# Mutating a minibinder against a Streptomyces transcriptional regulator

The target is a transcriptional regulator from Streptomyces.

Target sequence: MAQRRHDPNVCGVTAAIAVIEGKWKTTLLWQLESGPHRPAELRRRVPGLTEKVLTQALREMEADGLVDRRVYDVLPLKTEYSLTPFGRDLAEALSPLSDWGHRRLDRLAHDAADTREATAS

Starting binder sequence: SSEVMELALYYYDKIKDMIRREEDPEIIDGYIDYFHLLTMEAAELGLDTERIDGMGDEIFELAEELEERLARQ

Predicted starting complex, target first:
């Protein structure tokens, strides 16, 4: 199958969004930015993350070249996920978008406060 | 295929026993991480993982409860 970035009708932003699509992948990307994490640790850091969702998200992120899995030869067996250089590049590229998103959240909070004030009288 | 599912059931029981015995949470986490690898392999093989995904959720919750209990001591 031809890779999506060779499609002349797909812009780079659309291509990037496709790999972080869904509730969990941006959160996992951010958690892994601080360093390698074990699966159980990721579940603790991301409330609501089920085994099925973690497994599916990590498999997809691995397939997209965003994360690496490292298995240590110790007892008990230790497994860590970490960002690839490509995954780290993506995490960094998302920072300005995260800033914009936070400013939007601030606007929504301000608008909600104004609406409550207007209806209280 | 059936070997992955049999291993998952074995480690599920082993982990629950370790939790009942209040073994070291770090060691228990290592076995839970191994259980995660079995769920990854089952999914890659195209197996129906609904049962073992639920087992994974259960042992994670039990391990968290144990760690909280031990922290209160």
């Amino acid at each position: 199958m031809a890779q999506r970035r060779h499609d002349p009708n797909v812009c780079g932003v659309t291509a990037a969004i496709a790999v972080i699509e869904g509730k969990w992948k941006t959160t996992l990307l951010w958690q892994l930015e601080s360093g390698p994490h074990r699966p159980a640790e990721l579940r603790r850091r991301v409330p609501g993350l089920t085994e099925k969702v973690l497994t599916q998200a990590l498999r997809e992120m691995e397939a997209d070249g965003l994360v690496d899995r490292r298995v240590y030869d110790v007892l008990p067996l230790k497994t860590e996920y970490s960002l690839t250089p490509f995954g780290r590049d993506l995490a960094e590229a998302l920072s300005p978008l995260s800033d914009w998103g936070h400013r939007r959240l601030d606007r929504l909070a301000h608008d909600a406060a104004d609406t409550r004030e207007a209806t209280a009288s | 295929s059936s070997e992955v599912m049999e291993l998952a059931l074995y480690y599920y029981d082993k982990i629950k026993d370790m939790i009942r015995r209040e073994e070291d949470p770090e060691i228990i986490d290592g076995y839970i991480d191994y259980f995660h690898l079995l769920t990854m392999e089952a999914a890659e093989l195209g197996l129906d993982t609904e049962r073992i995904d639920g087992m994974g959720d259960e042992i994670f919750e039990l391990a968290e409860e144990l760690e909280e209990r031990l922290a209160r001591q």

All structures and binding effects described here were computed, and however plausible they look, none was measured.

1. H36G ranked lower than the starting design, which remained the parent (the best design so far). In the binder's second helix, H36 had rested against the target's P39, L54 and Y81 and hydrogen-bonded to its E51 and Y81. Glycine only grazed target E51 and T55, and binder T39 also lost its hold on E51. The imidazole probably mattered both for filling space and for pairing with polar groups, and glycine may have loosened the helix as well.

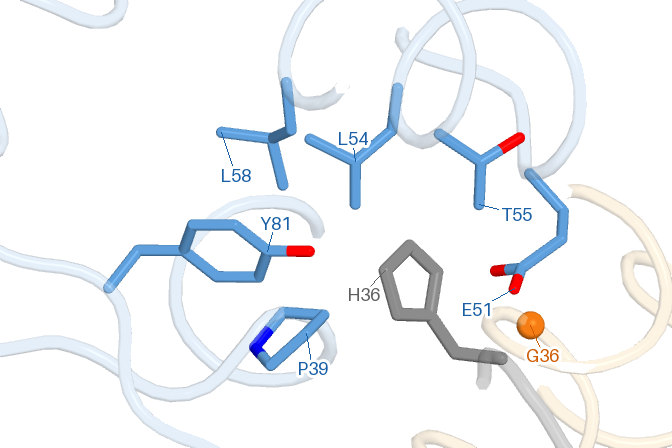
H36G, with the old side chain in gray, the new residue in orange and target residues, including P39, E51, L54 and Y81, in blue. Only one of the repeated predictions is pictured each time, with dashes for its possible hydrogen bonds; the text goes by what most predictions agree on, which may be fewer bonds.

2. F60T scored far below the parent. The phenylalanine, in the binder's third helix, had lain against target R43 and R44, whose long side chains suit an aromatic face. The variant could not be placed reliably on the target, so its contacts were unknown, but a short, branched threonine would be a poor substitute for that ring.

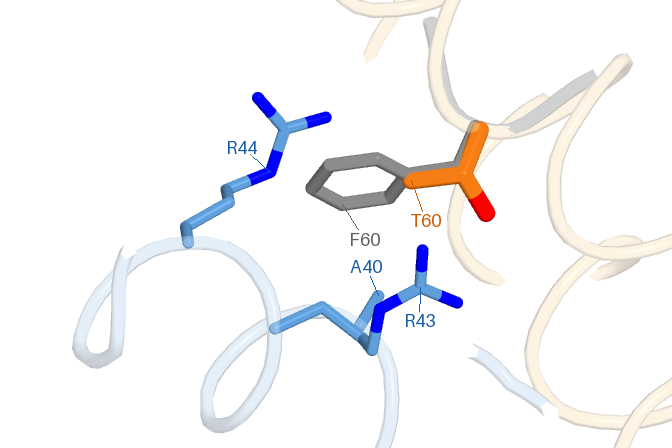
F60T beside target A40, R43 and R44.

3. G56D was predicted to diminish binding sharply. The glycine in the third helix had only skimmed target R43 and E51, whereas aspartate pressed against E51 and brought like charges together. Hydrogen bonds from binder D33 to the target's A40 backbone and from binder T39 to E51 disappeared too. Repulsion and crowding were both likely contributors.

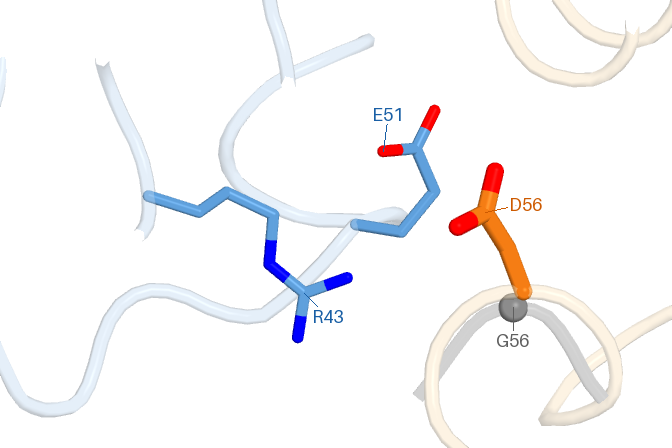
G56D with target R43 and E51.

4. With D57E, predicted binding was weaker. Glutamate preserved what the aspartate had done from the third helix: a salt bridge to target R43, contact with T50 and a hydrogen bond to the E51 backbone. The losses appeared at binder T39, which gave up its hydrogen bonds to target E51 and T55. Perhaps the longer side chain could keep its partners only by shifting the binder a little.

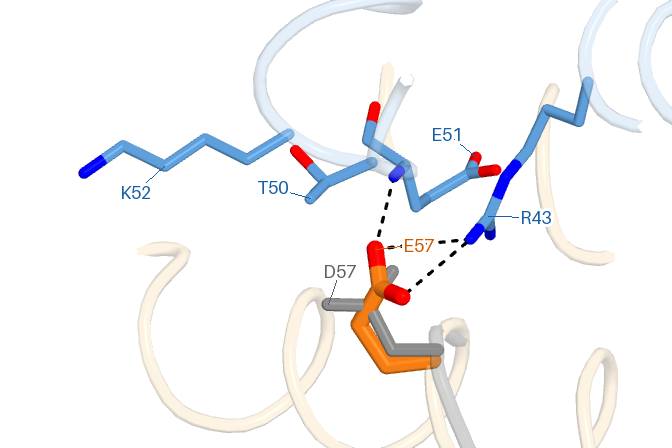
D57E among target R43, T50, E51 and K52.

5. T39V scored above the parent and replaced it. The threonine, in the second helix, had hydrogen-bonded to target E51 and T55, and valine simply nestled against both. The two side chains are nearly the same shape, so the result suggested that nonpolar contact was worth more here than a hydroxyl, which must shed water to enter an interface.

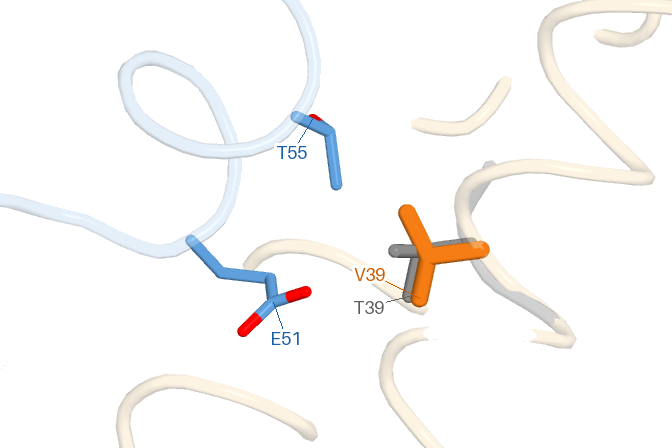
T39V against target E51 and T55.

6. I32V/Y34T ranked level with the parent, now the T39V design, and was not kept. Both positions lie in the second helix. I32 had just brushed target A40, and valine made no lasting contact. Y34 had leaned on target L77, while threonine hydrogen-bonded to that residue's backbone. One kind of contact may have made up for the other, though the two mutations were not tested separately.

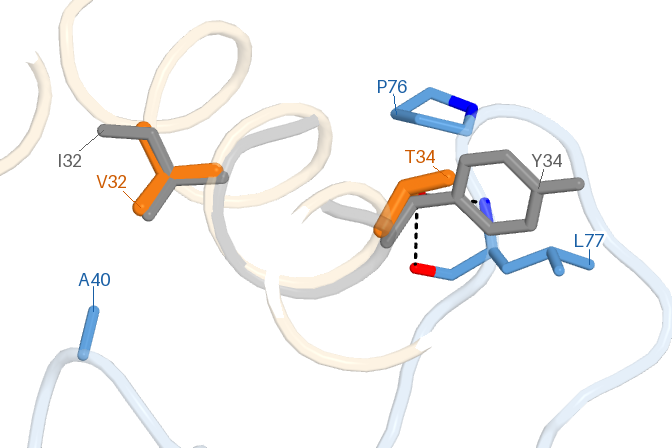
I32V/Y34T near target A40, P76 and L77.

7. G30D left predicted binding essentially unchanged. In the second helix, G30 had sat at the very limit of contact with target R38, P76 and L77. Aspartate formed a salt bridge to R38 and touched P76, and binder Y34 and L37 picked up contacts with the same P76–L77 loop. However, binder L37 left target R69 and binder M40 left target L58, which may have cancelled the gain. The parent was retained.

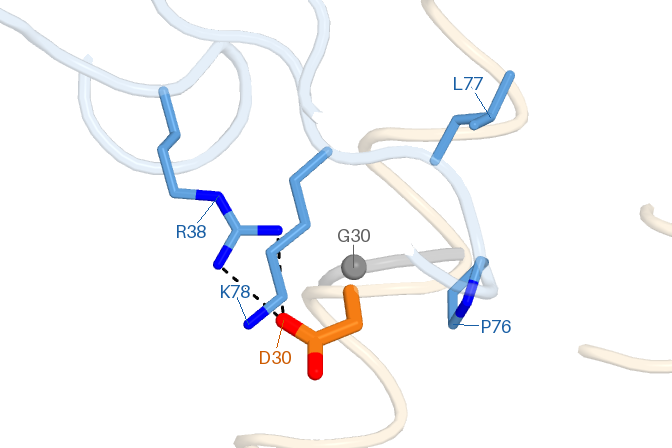
G30D with target R38, P76, L77 and K78.

8. G30A also scored about the same as the parent and was set aside. The new methyl group reached target P76, while binder D33 lost its close packing with target R38. Alanine generally suits a helix better than glycine does, but neither that nor the added contact produced a clear benefit.

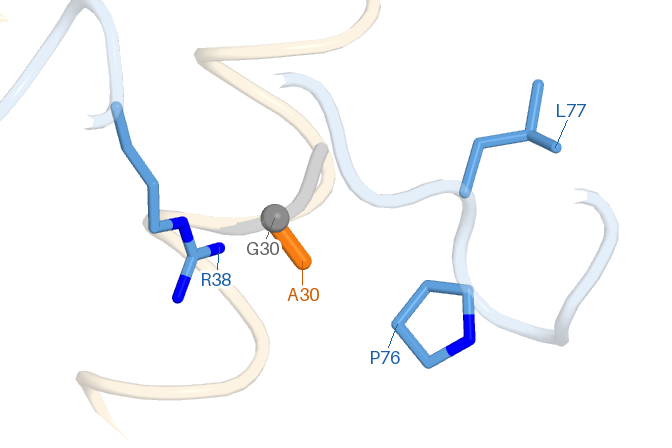
G30A near target R38, P76 and L77.

9. E26W/D57R ranked far lower, and the variant had no dependable predicted position on the target. In the parent, binder E26 in the second helix had formed a salt bridge with target R38, and binder D57 another with R43. The mutations removed both acids and put a positive charge where D57 had faced an arginine. That reversal was a plausible cause, but its effect could not be separated from the tryptophan's.

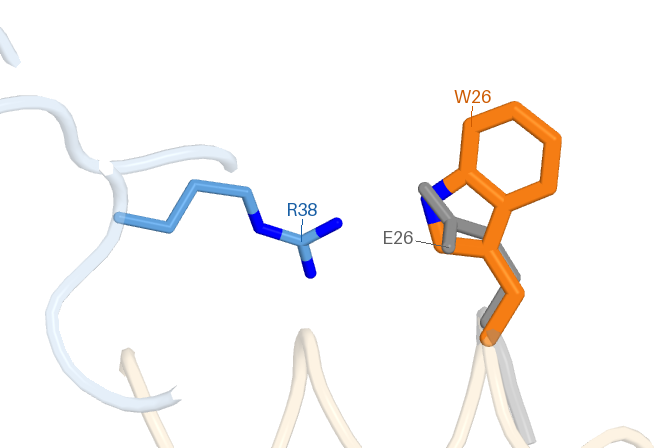
E26W near target R38, with the variant laid onto the earlier design's pose.

10. E50D made no appreciable difference to the ranking, so the parent stood. The glutamate, in the third helix, had no persistent partner on the target, and aspartate came only just within reach of target K52. Exchanging one acid for another at the rim probably altered too little to matter.

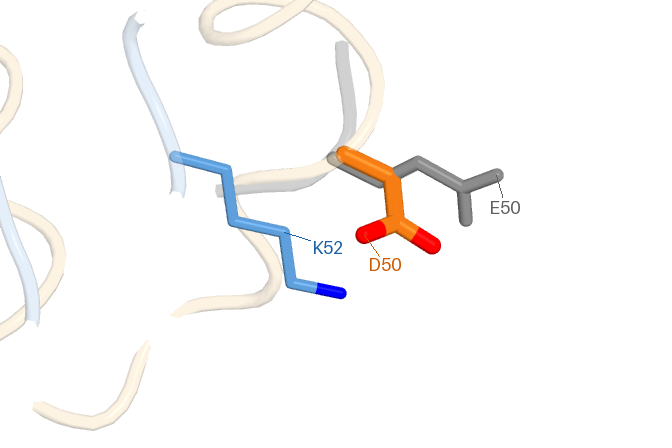
E50D near target K52.

11. L9E was expected neither to help nor to hurt, and was not adopted. Position 9 lies in the binder's first helix, and neither leucine nor glutamate made steady contact with the target. Its distance from the interface presumably explained why so large a chemical change was tolerated.

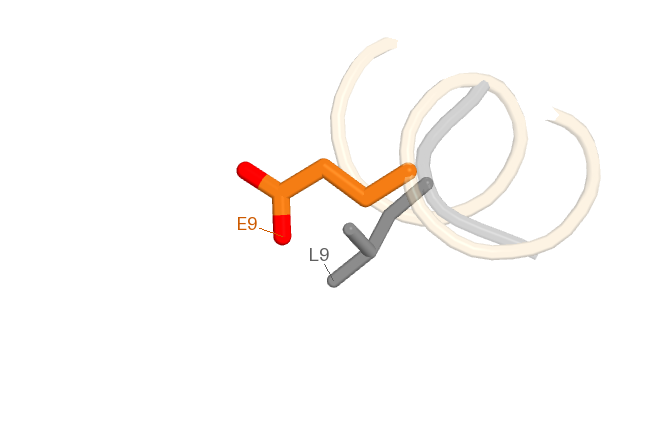
L9E, with no target residue close enough to be drawn.

12. F60H scored below the parent. Histidine still lay against target R43 and R44, as phenylalanine had. Elsewhere, binder E44 gained a salt bridge to target R59, and binder D33 packed less closely with target R38. These changes did not clearly explain the drop, but a smaller, more polar ring may cover the arginines less well.

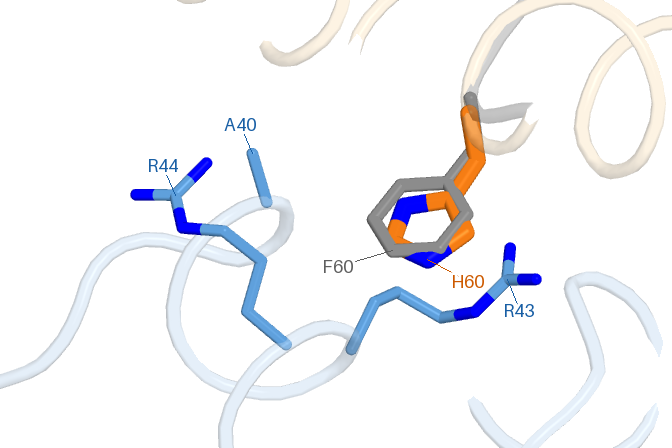
F60H beside target A40, R43 and R44.

13. D29E/G30A was predicted to boost binding and became the new parent. Binder D29, in the second helix, had made a salt bridge to target R44 and a backbone hydrogen bond with R38. The longer glutamate formed salt bridges to both arginines and lay against R38 and A40. Binder A30 again met target P76, and binder F60 gained contact with A40. Since G30A alone had been neutral in the same parent, the glutamate's reach was the likelier source of the gain, although it might have depended on the neighbouring alanine.

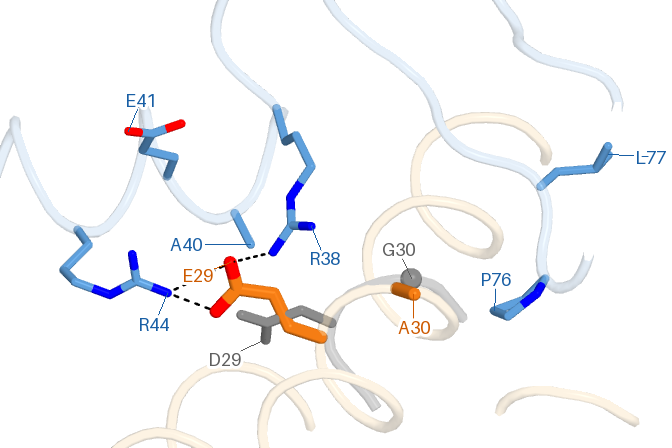
D29E/G30A with target R38, A40, R44 and P76.

14. A43V ranked lower than the new parent. Like the alanine, valine touched target R59 from the second helix. But binder V39, one turn away, lost contact with target E51 and T55, and binder D53 parted from target K52. The bulkier, branched side chain may have acted as a wedge, holding neighbouring surfaces apart.

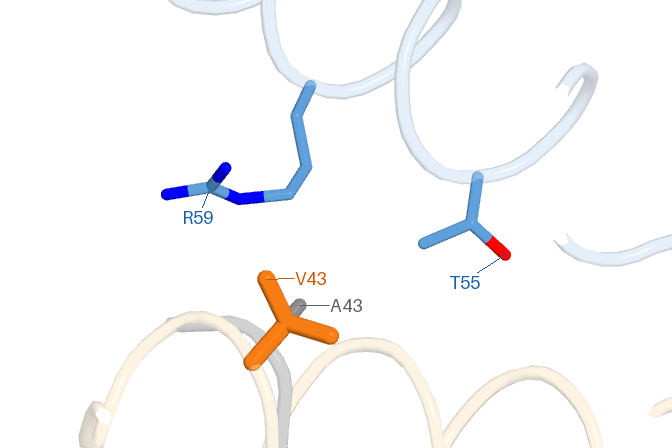
A43V beside target T55 and R59.

15. F60V was expected to hurt binding. Phenylalanine had by now been covering target A40, R43 and R44, whereas valine touched R43 and E51. The salt bridges from binder D57 to target R43 and from binder E64 to target R44 both disappeared. Together with the threonine and histidine variants, this suggested that the site favored a large nonpolar ring, perhaps partly because it held the arginines in place for nearby acids.

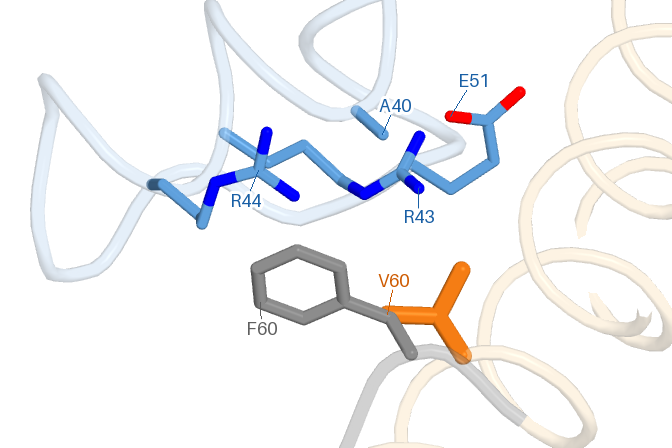
F60V with target A40, R43, R44 and E51.

16. Predicted binding was much weaker for A43G/D57S. Glycine at binder position 43 scarcely reached target R59, which alanine had contacted. Serine at position 57 kept the hydrogen bond to the target's E51 backbone but lost the salt bridge to R43 and the contact with T50. Binder V39 also drew away from E51. Losing the charge pair could have been costly, but so could putting glycine in a helix, and the two were not distinguished.

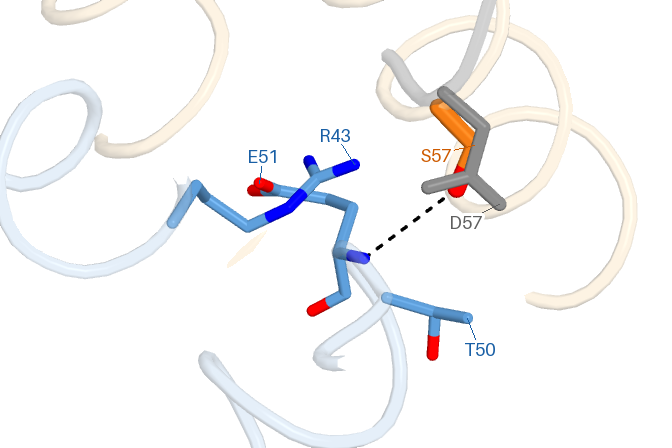
D57S near target R43, T50 and E51.

17. H36N/L37F scored far below the parent and yielded no trustworthy model of the complex. Binder H36 had occupied the site formed by target P39, E51, L54 and Y81, with binder L37 next door against R69 and V71 on a target strand. Asparagine can hydrogen-bond but fills less space than histidine, and phenylalanine needs more room than leucine. Either mismatch, or both, could have been responsible.

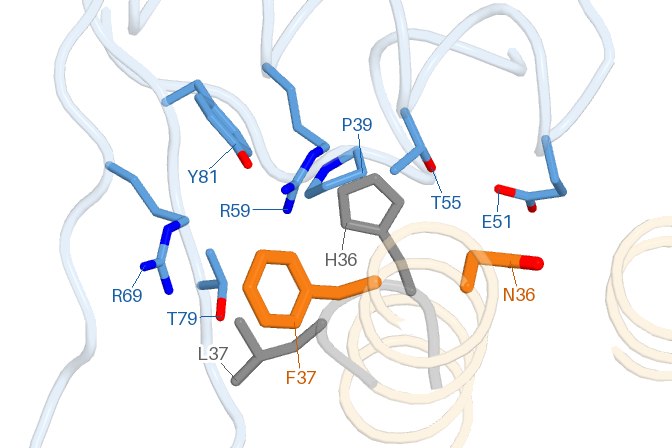
H36N/L37F among target P39, E51, R69, T79 and Y81.

18. D53A ranked higher than the parent and was kept. The aspartate, in the third helix, had touched target K52 without forming a salt bridge. Alanine lay against both K52 and E51, and binder H36 also settled against E51. Removing a negative charge near that glutamate probably allowed a closer fit, in keeping with the penalty for adding one in G56D.

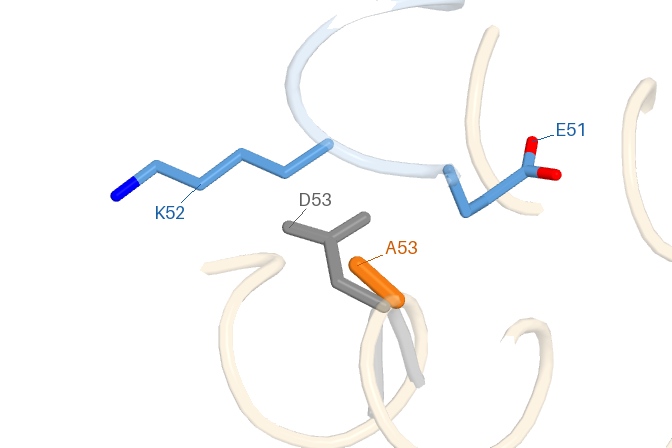
D53A against target E51 and K52.

The best design overall carried D29E/G30A/T39V/D53A. It ranked far above the starting design, and its interface was predicted with confidence.

Final binder sequence: SSEVMELALYYYDKIKDMIRREEDPEIIEAYIDYFHLLVMEAAELGLDTERIAGMGDEIFELAEELEERLARQ

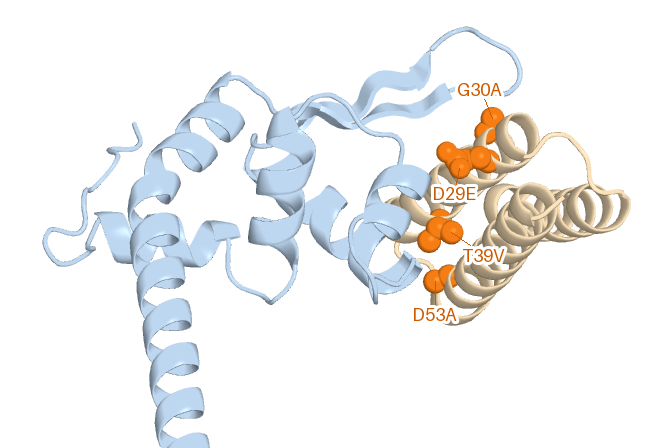
The whole final complex, with the target in pale blue, the binder in pale orange and the side chains that differ from the start as orange spheres.

For this target, the predictions favored acids facing the arginines and small or nonpolar side chains around target E51, all presented by the binder's second and third helices. Glutamate at binder position 29 spanned target R38 and R44, while D33 paired with R38, D57 with R43 and E64 with R44. Length appeared to matter as well as charge, since aspartate was preferred to glutamate at 57. Beside these pairs, position 60 did best with phenylalanine, which outranked histidine, valine and threonine.

Near target E51, the models favored histidine at binder position 36, where it both packed and hydrogen-bonded, along with valine at 39, alanine at 53 and glycine over aspartate at 56. Alanine suited position 43, against target R59. Binder L37 and M40 supplied further nonpolar contact, though neither was varied alone. Positions 9, 30, 32, 34 and 50 tolerated the mutations tried.

The predictions argued against acids at 53 or 56, added bulk at 43, and shrinking H36 or F60. Removing the acid at 57 also looked risky, although that was tested only alongside other mutations. An extra salt bridge or hydrogen bond did not guarantee a better rank, so each is best judged by whether the surrounding contacts survive it.